The surface covered by this minibinder lies on a bacterial reactive intermediate/imine deaminase. It consists of a helix face and neighboring turns and loops, where alanine and phenylalanine side chains sit among charged residues and exposed backbone. All structures and outcomes described here, whether gains, losses or ties, are computational predictions rather than measurements.

Target sequence: MSAKQPIHGAGVPASPIGRCNAPAIRAGDFVFLSAQSSTDAGGRIVPDTLEAEMARAFANIERILSAAGAGLSDVVQLRAYLDDPADLAEFNRLYPRFVSEPYPARTTLTGCLAGVVRFSADVVAYAPRASSER

Starting binder sequence: GKGDFDVIAVDKDDKEVKLDADVDVDEKKRELTVKLSDASLKKIAKAFGLDKDPKAFDYIILTATDKKTGKKYKKILLPEDLGRTATIRMR

A model of the two together, with the target as the first chain:
């Protein structure tokens, strides 16, 4: 079996970069996602409030995880990216709406999205497959 | 098999709408399937303005709470995701 397996499927959002990165890679029991943002199914940015961008980004993460047989509750590591450091308090208030206890390990970076989106995140999920699926 | 769940829709202002829904638990796939009645879909559409403008809202959180354990399973629904069934991955 290949050491890394790309994730594809219905509902996985298109990447603006497309063919030079995968939406996600499975390596054994772990699934690694490229960072997701507020994009529609065609990969176009949908600019909005922080809250709405978070909702769309997390919905995109959930769709990609679902294609890998995983869900948001399987996320063990999350890196959050905020364009404006002033959004940090609001982000922390909103964040528990989109993730479940026990919360993943988290790193939060600010000032890093060059005005393109307000929010982006990547995740690692722990999603062991049943023996019959391997 | 069928699970014993309370199902609600929650909007960004924490307004809750109780839903009449069947929840099937697939232990092998580790999935919940929430089947929403036509009445529940209409309740969501009316409560959030979708009956007048299908693009009127930004998102809801579908929450299924297992009555036995109290565990909550959430799914983010954008307007384009609203339908008769929603699948939620279990932990």
């Amino acid at each position: 079996m290949s050491a890394k397996q790309p994730i594809h499927g219905a509902g996985v959002p298109a990447s603006p970069i497309g063919r030079c990165n995968a939406p996600a890679i499975r390596a054994g029991d772990f699934v690694f996602l490229s960072a997701q943002s507020s994009t529609d199914a065609g990969g176009r940015i949908v600019p909005d409030t922080l809250e709405a961008e978070m909702a769309r980004a997390f919905a995109n993460i959930e769709r990609i995880l679902s294609a890998a047989g995983a869900g948001l509750s399987d996320v063990v590591q999350l890196r959050a990216y905020l364009d404006d450091p002033a959004d940090l308090a609001e982000f922390n208030r909103l964040y528990p709406r989109f993730v479940s206890e026990p919360y993943p390990a988290r790193t939060t970076l600010t000032g890093c999205l060059a005005g393109v989106v307000r929010f982006s995140a990547d995740v690692v999920a722990y999603a062991p497959r049943a023996s019959s699926e391997r | 098999g069928k699970g014993d769940f309370d199902v609600i829709a929650v909007d960004k202002d924490d307004k809750e709408v109780k839903l009449d829904a069947d929840v099937d638990v697939d232990e092998k796939k580790r999935e919940l399937t929430v089947k929403l009645s036509d009445a529940s879909l209409k309740k969501i559409a009316k409560a959030f303005g979708l009956d007048k403008d299908p693009k009127a809202f930004d998102y809801i959180i579908l929450t299924a709470t297992d009555k036995k354990t109290g565990k909550k399973y959430k799914k983010i629904l954008l307007p384009e995701d609203l339908g008769r069934t929603a699948t939620i991955r279990m932990r």

Substituted residues always belong to the binder, and the partners they contact belong to the target. Each step modifies the best design so far and is judged against it.

## Step 1: Lys74 and Glu80

Glutamate goes in place of Lys74, which hydrogen-bonds to the backbone of target Pro96, and glutamine in place of Glu80, which forms a salt bridge with Arg56. The design ranks worse. No reliable pose emerges, but both substitutions plausibly remove favorable electrostatics.

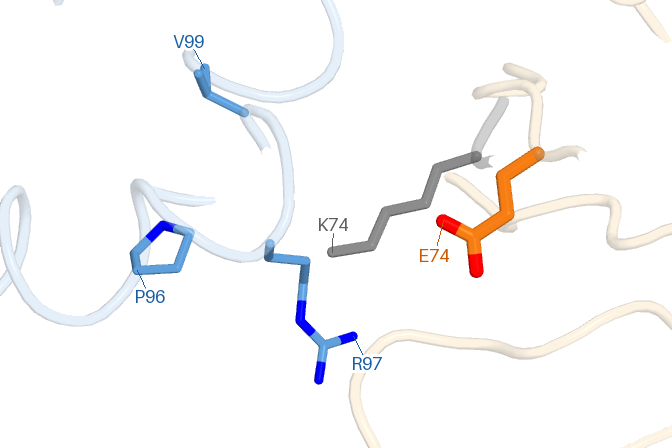
Glutamate in place of Lys74 near target Pro96, Arg97 and Val99, with the old side chain gray, the new one orange and target residues blue. Throughout, dashed lines are the polar contacts of just the one model drawn; the description keeps to bonds found in a majority of the models.

## Step 2: Asp58 and Tyr59

This step puts tryptophan in place of Asp58, which grazes target Ala52, and isoleucine in place of Tyr59. That loop tyrosine hydrogen-bonds to Glu51 and Arg97 and lies against Glu51, Ala55 and Phe98. The result is a far poorer predicted binder. Its placement is uncertain, though isoleucine cannot supply the tyrosine's hydrogen bonds.

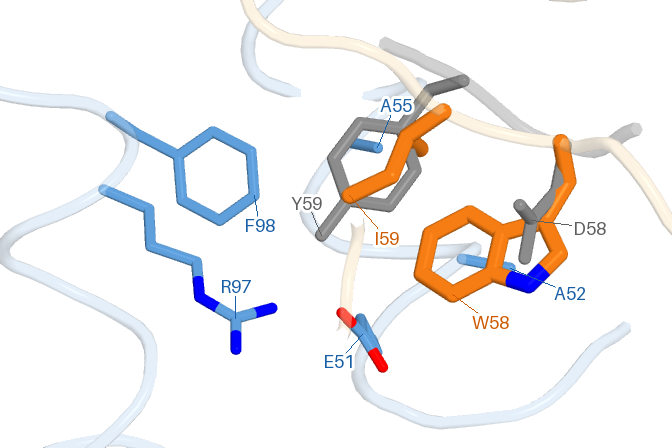
Tryptophan in place of Asp58 and isoleucine in place of Tyr59, near target Glu51, Ala52 and Phe98.

## Step 3: Ile61 and Arg91

Threonine comes in place of Ile61, a strand residue resting on target Phe98, and phenylalanine in place of Arg91, which only brushes Ser73 and Asp74. This variant ranks worse and has no dependable pose. Polar threonine may suit the phenyl ring less well.

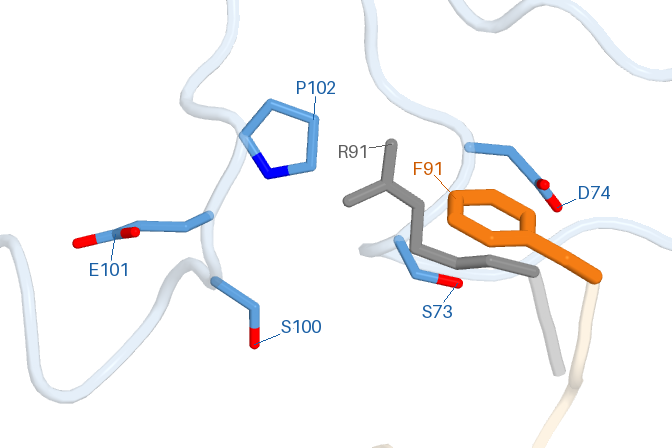
Phenylalanine in place of Arg91, near target Ser73 and Asp74.

## Step 4: Ile61 and Arg89

Leucine is tried in place of Ile61, beside target Phe98, with tyrosine in place of Arg89, which lies along Gly69, Ala70 and Gly71 and hydrogen-bonds to the Gly69 backbone. The pair makes a far better predicted binder and is carried forward. Leu61 reaches Arg97 as well as Phe98, while Tyr89 covers Gly69 and Ala70. A flat ring may suit a loop with so little side-chain bulk, but the credit cannot be divided.

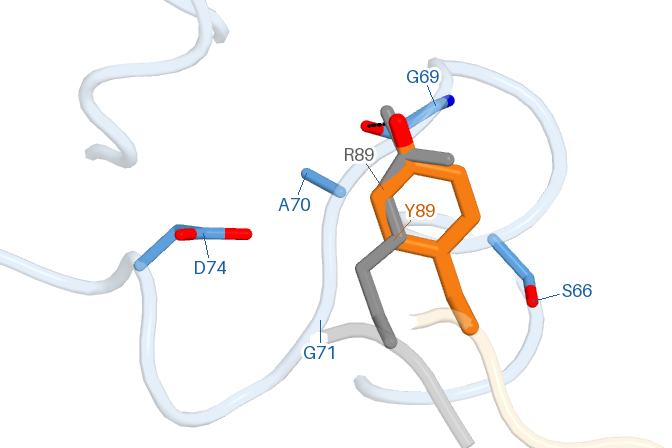
Tyrosine in place of Arg89, near target Gly69, Ala70 and Gly71.

## Step 5: Tyr59 and Leu61

Tryptophan in place of Tyr59 accompanies aspartate in place of Leu61; both original residues touch target Arg97 and Phe98. The design ranks far worse. Trp59 still packs but loses the hydrogen bonds, and Asp61 trades its packing for a salt bridge with Arg97, apparently too little compensation.

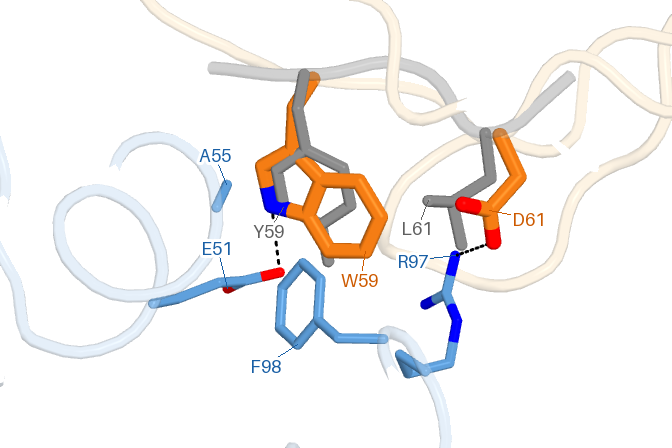
Tryptophan in place of Tyr59 and aspartate in place of Leu61, near target Arg97 and Phe98.

## Step 6: Leu61 and Ile76

Valine goes in place of both Leu61, against target Arg97 and Phe98, and Ile76, a strand residue contacting Phe58, Ala59, Glu62 and Phe98. A far poorer predicted binder results. Val61 keeps its partners, whereas Val76 gains Ala55 but loses Phe58 and a backbone hydrogen bond to Glu62. The shorter side chains may fill this hydrophobic patch less completely.

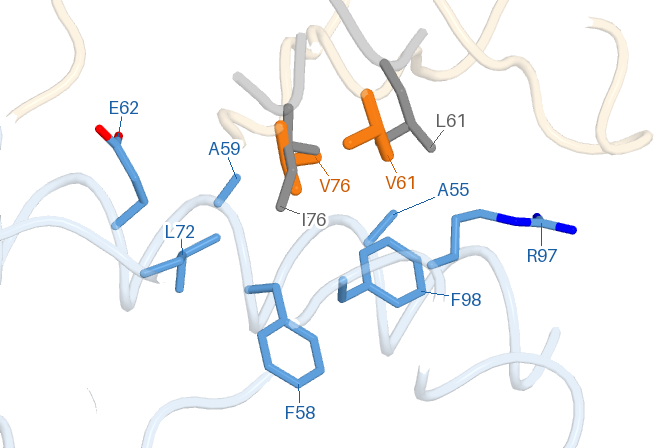
Valine in place of Leu61 and Ile76, near target Phe58, Ala59 and Phe98.

## Step 7: Asp20 and Met90

Threonine in place of Asp20 and isoleucine in place of Met90 alter two loop residues without lasting target contacts. The design ranks better, and both substitutions are kept. Neither new residue engages the target, so the effect is presumably indirect. Binder Lys72 and Lys74 gain hydrogen bonds to Ser100 and Val99 respectively, and Tyr73 meets target Ser73, while Lys12 loses its bond to Arg97.

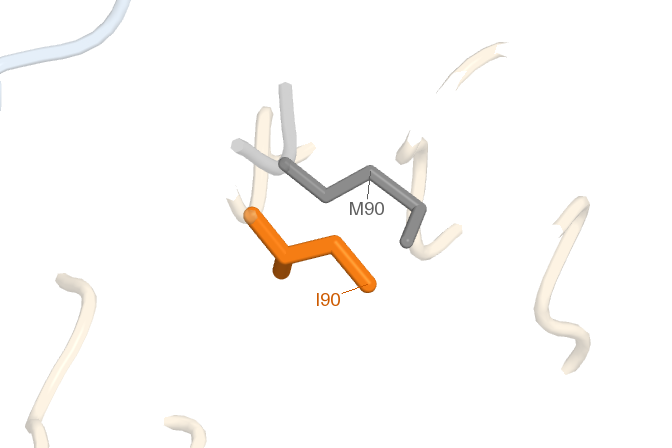
Isoleucine in place of Met90, with no target residue near enough to draw.

## Step 8: Ala21 and Ile76

Isoleucine comes in place of Ala21, which has no stable partner, and threonine in place of Ile76, now nestled among target Ala55, Phe58, Ala59 and Phe98. This is a poorer predicted binder. Thr76 packs against Ala55 alone and makes a backbone hydrogen bond to Glu62. The lost packing may contribute, as may the other substitution.

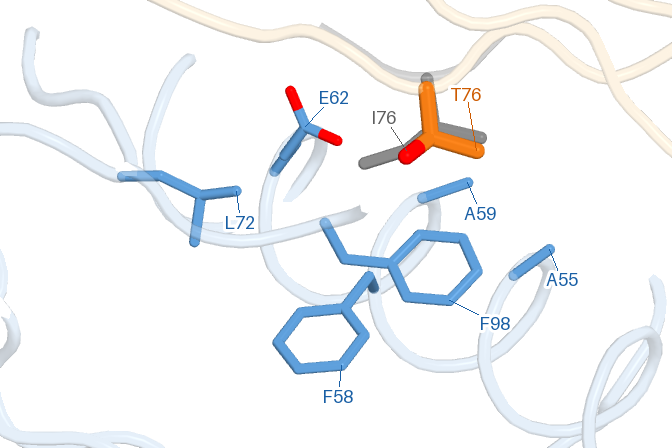
Threonine in place of Ile76, near target Ala55, Phe58 and Phe98.

## Step 9: Val17 and Ile76

Threonine in place of Ile76, at the same hydrophobic patch, is paired with alanine in place of Val17, a strand residue with no steady target contact. The variant ranks far worse. Thr76 retains only Ala55, and trimming Val17 may unsettle the binder's own fold.

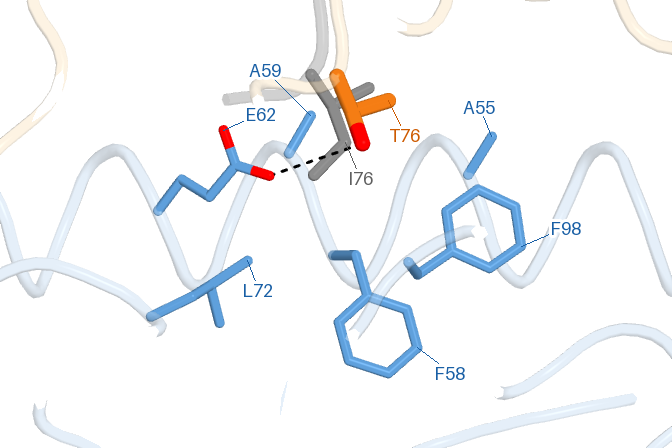
Threonine in place of Ile76, beside target Ala55 and Ala59.

## Step 10: Ile8 and Ile76

Threonine now stands in place of both Ile76, on that patch, and Ile8, another strand residue with no regular partner. Predicted binding is far poorer. Thr76 is left with Ala55 and a backbone bond to Glu62, and the contacts gained in step 7 disappear. Ile8 may help support the sheet.

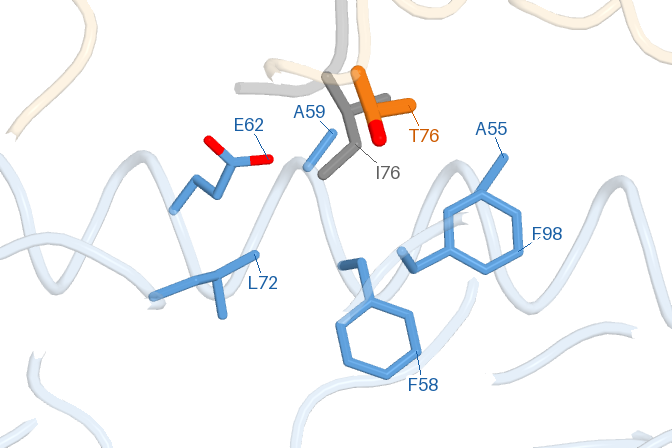
Threonine in place of Ile76, near target Ala55 and Glu62.

## Step 11: Lys74 and Thr87

Glutamate goes in place of Lys74, by now hydrogen-bonded to the backbone of target Pro96, Arg97 and Val99, and arginine in place of Thr87, which has no consistent contact. The design ranks far worse. Glu74 merely skims Glu62, Arg87 finds no partner, and binder Leu61 loses its packing. The likely problem is that a carboxylate cannot donate hydrogen bonds to backbone carbonyls.

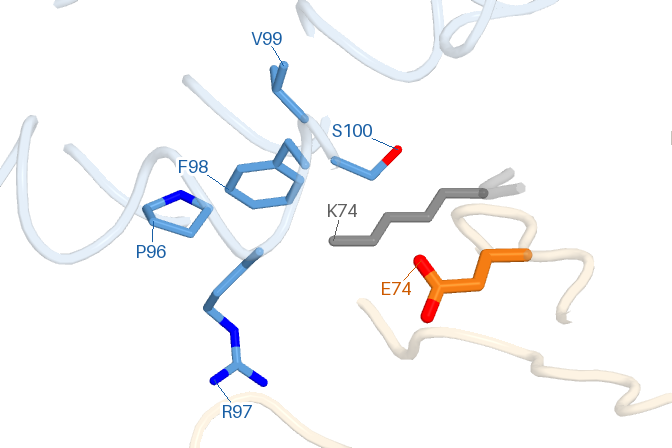
Glutamate in place of Lys74, near target Pro96, Arg97 and Val99.

## Step 12: Leu78 and Glu80

Aspartate is put in place of Leu78, which leans on target Arg56 and Ala59, and arginine in place of Glu80, the salt-bridge partner of Arg56. They yield a far poorer predicted binder. Neither new loop residue holds a contact, and Arg56 probably repels the reversed charge at position 80.

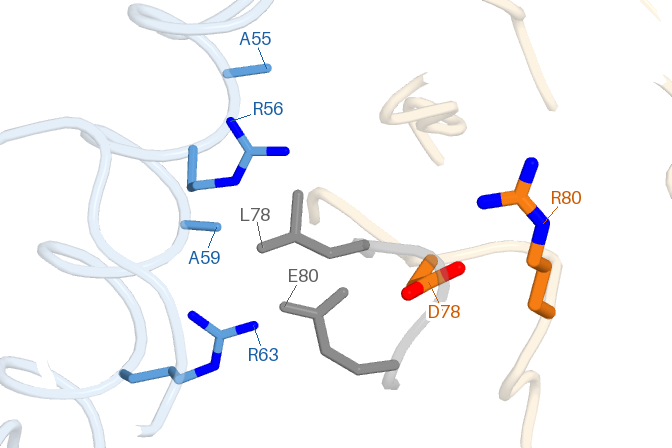
Aspartate in place of Leu78 and arginine in place of Glu80, near target Arg56, Ala59 and Arg63.

## Step 13: Lys74 and Tyr89

Isoleucine in place of Lys74, the donor to the target backbone, comes with methionine in place of Tyr89, which spans Ser66, Gly69 and Ala70. The combination ranks far worse. Ile74 touches Val99 without hydrogen bonding, and Met89 has no stable contact, so either loss could be responsible.

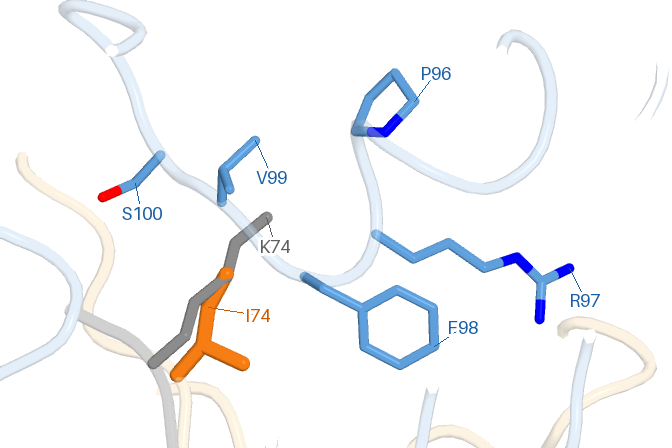
Isoleucine in place of Lys74, near target Pro96, Arg97 and Val99.

## Step 14: Val23 and Ile76

Alanine goes in place of Val23, which makes no lasting target contact, and threonine in place of Ile76, next to target Phe58 and Phe98. The ranking is essentially unchanged, and the step 7 design is retained. Thr76 loses both rings but keeps Ala55 and Ala59, with a backbone bond to Glu62. Threonine can thus be tolerated, suggesting that the accompanying substitutions matter in steps 8 to 10; the contacts do not fully explain the differences.

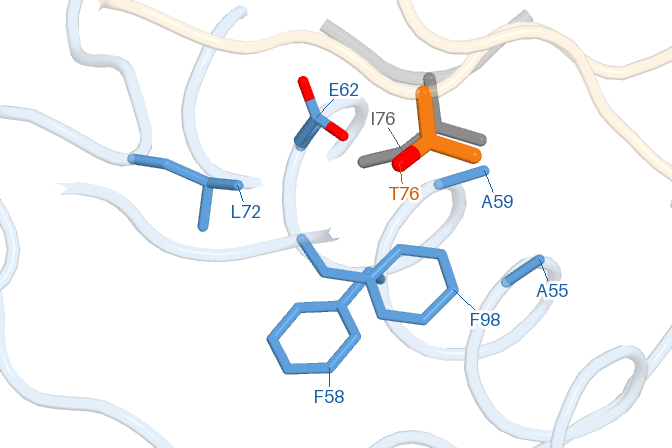
Threonine in place of Ile76, near target Ala55, Ala59 and Glu62.

## Step 15: Tyr59 and Tyr89

Phenylalanine in place of Tyr59 removes the hydroxyl near target Glu51 and Arg97, while arginine in place of Tyr89 restores the starting residue beside Gly69 and Ala70. This is a far poorer predicted binder, with no trustworthy pose. Either the missing hydroxyl or the missing ring could account for it.

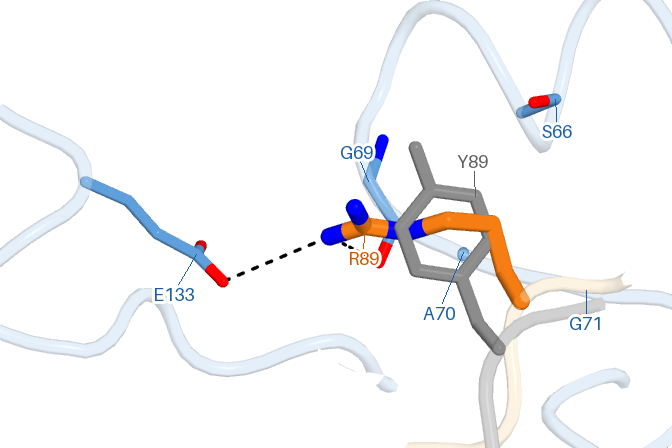
Arginine in place of Tyr89, near target Ser66, Gly69 and Ala70.

## Step 16: Lys74 and Leu78

Leucine comes in place of Lys74, bonded to the target backbone, and threonine in place of Leu78, against Arg56 and Ala59. The design ranks far worse. Leu74 touches Phe98 and Thr78 hydrogen-bonds to Arg63, but these contacts seem not to replace the lysine's bonds and the leucine's packing.

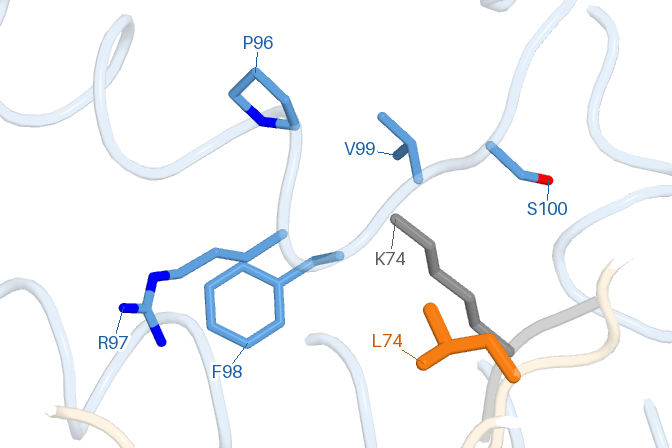
Leucine in place of Lys74, near target Pro96, Phe98 and Val99.

## Step 17: Tyr59 and Leu78

Phenylalanine goes in place of Tyr59, the partner of target Glu51 and Arg97, and tyrosine in place of Leu78, over Arg56 and Ala59. Once more the predicted binder is far poorer. The pose is unresolved; the absent hydroxyl is a suspect shared with step 15, though Tyr78 may also be too bulky.

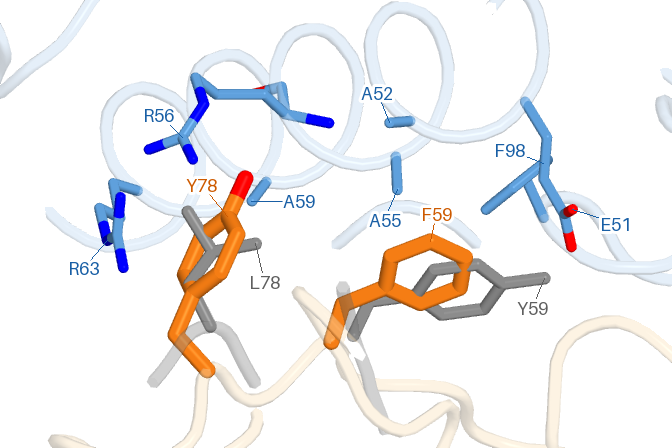
Phenylalanine in place of Tyr59 and tyrosine in place of Leu78, near target Glu51, Arg56 and Phe98.

## What the predictions favor

The best design overall comes from step 7 and carries Thr20, Leu61, Tyr89 and Ile90. It ranks far better than the start, and its interface is predicted with confidence.

Final binder sequence: GKGDFDVIAVDKDDKEVKLTADVDVDEKKRELTVKLSDASLKKIAKAFGLDKDPKAFDYILLTATDKKTGKKYKKILLPEDLGRTATIYIR

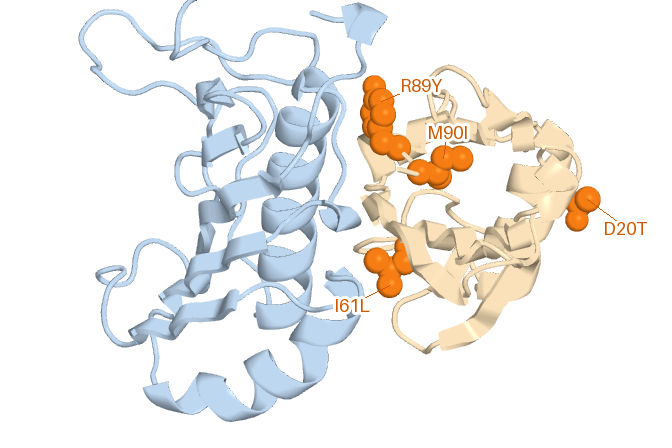
The whole final complex, with the target pale blue, the binder pale orange and side chains that differ from the start as orange spheres.

Because substitutions come in pairs, individual preferences remain inferences. The predictions favor a hydrophobic center, with binder Leu61, Ile76 and Leu78 covering target Phe98, Phe58, Ala55 and Ala59. Around it they favor tyrosine at binder position 59 for both packing and hydrogen bonds, lysine at 74 for the target's backbone carbonyls, and an aromatic ring at 89 over Gly69 and Ala70. At the rim, binder Asp14, Glu80 and Asp81 pair with target Arg97, Arg56 and Arg63, while binder Lys75 and Arg91 pair with target Glu62 and Asp74.

The predictions weigh against losing the hydroxyl at binder position 59, putting acidic or hydrophobic residues at 74, and removing the negative charge at 80. Shorter or polar residues at 61 and 78 also fare poorly, and shrinking Ile76 is at best neutral.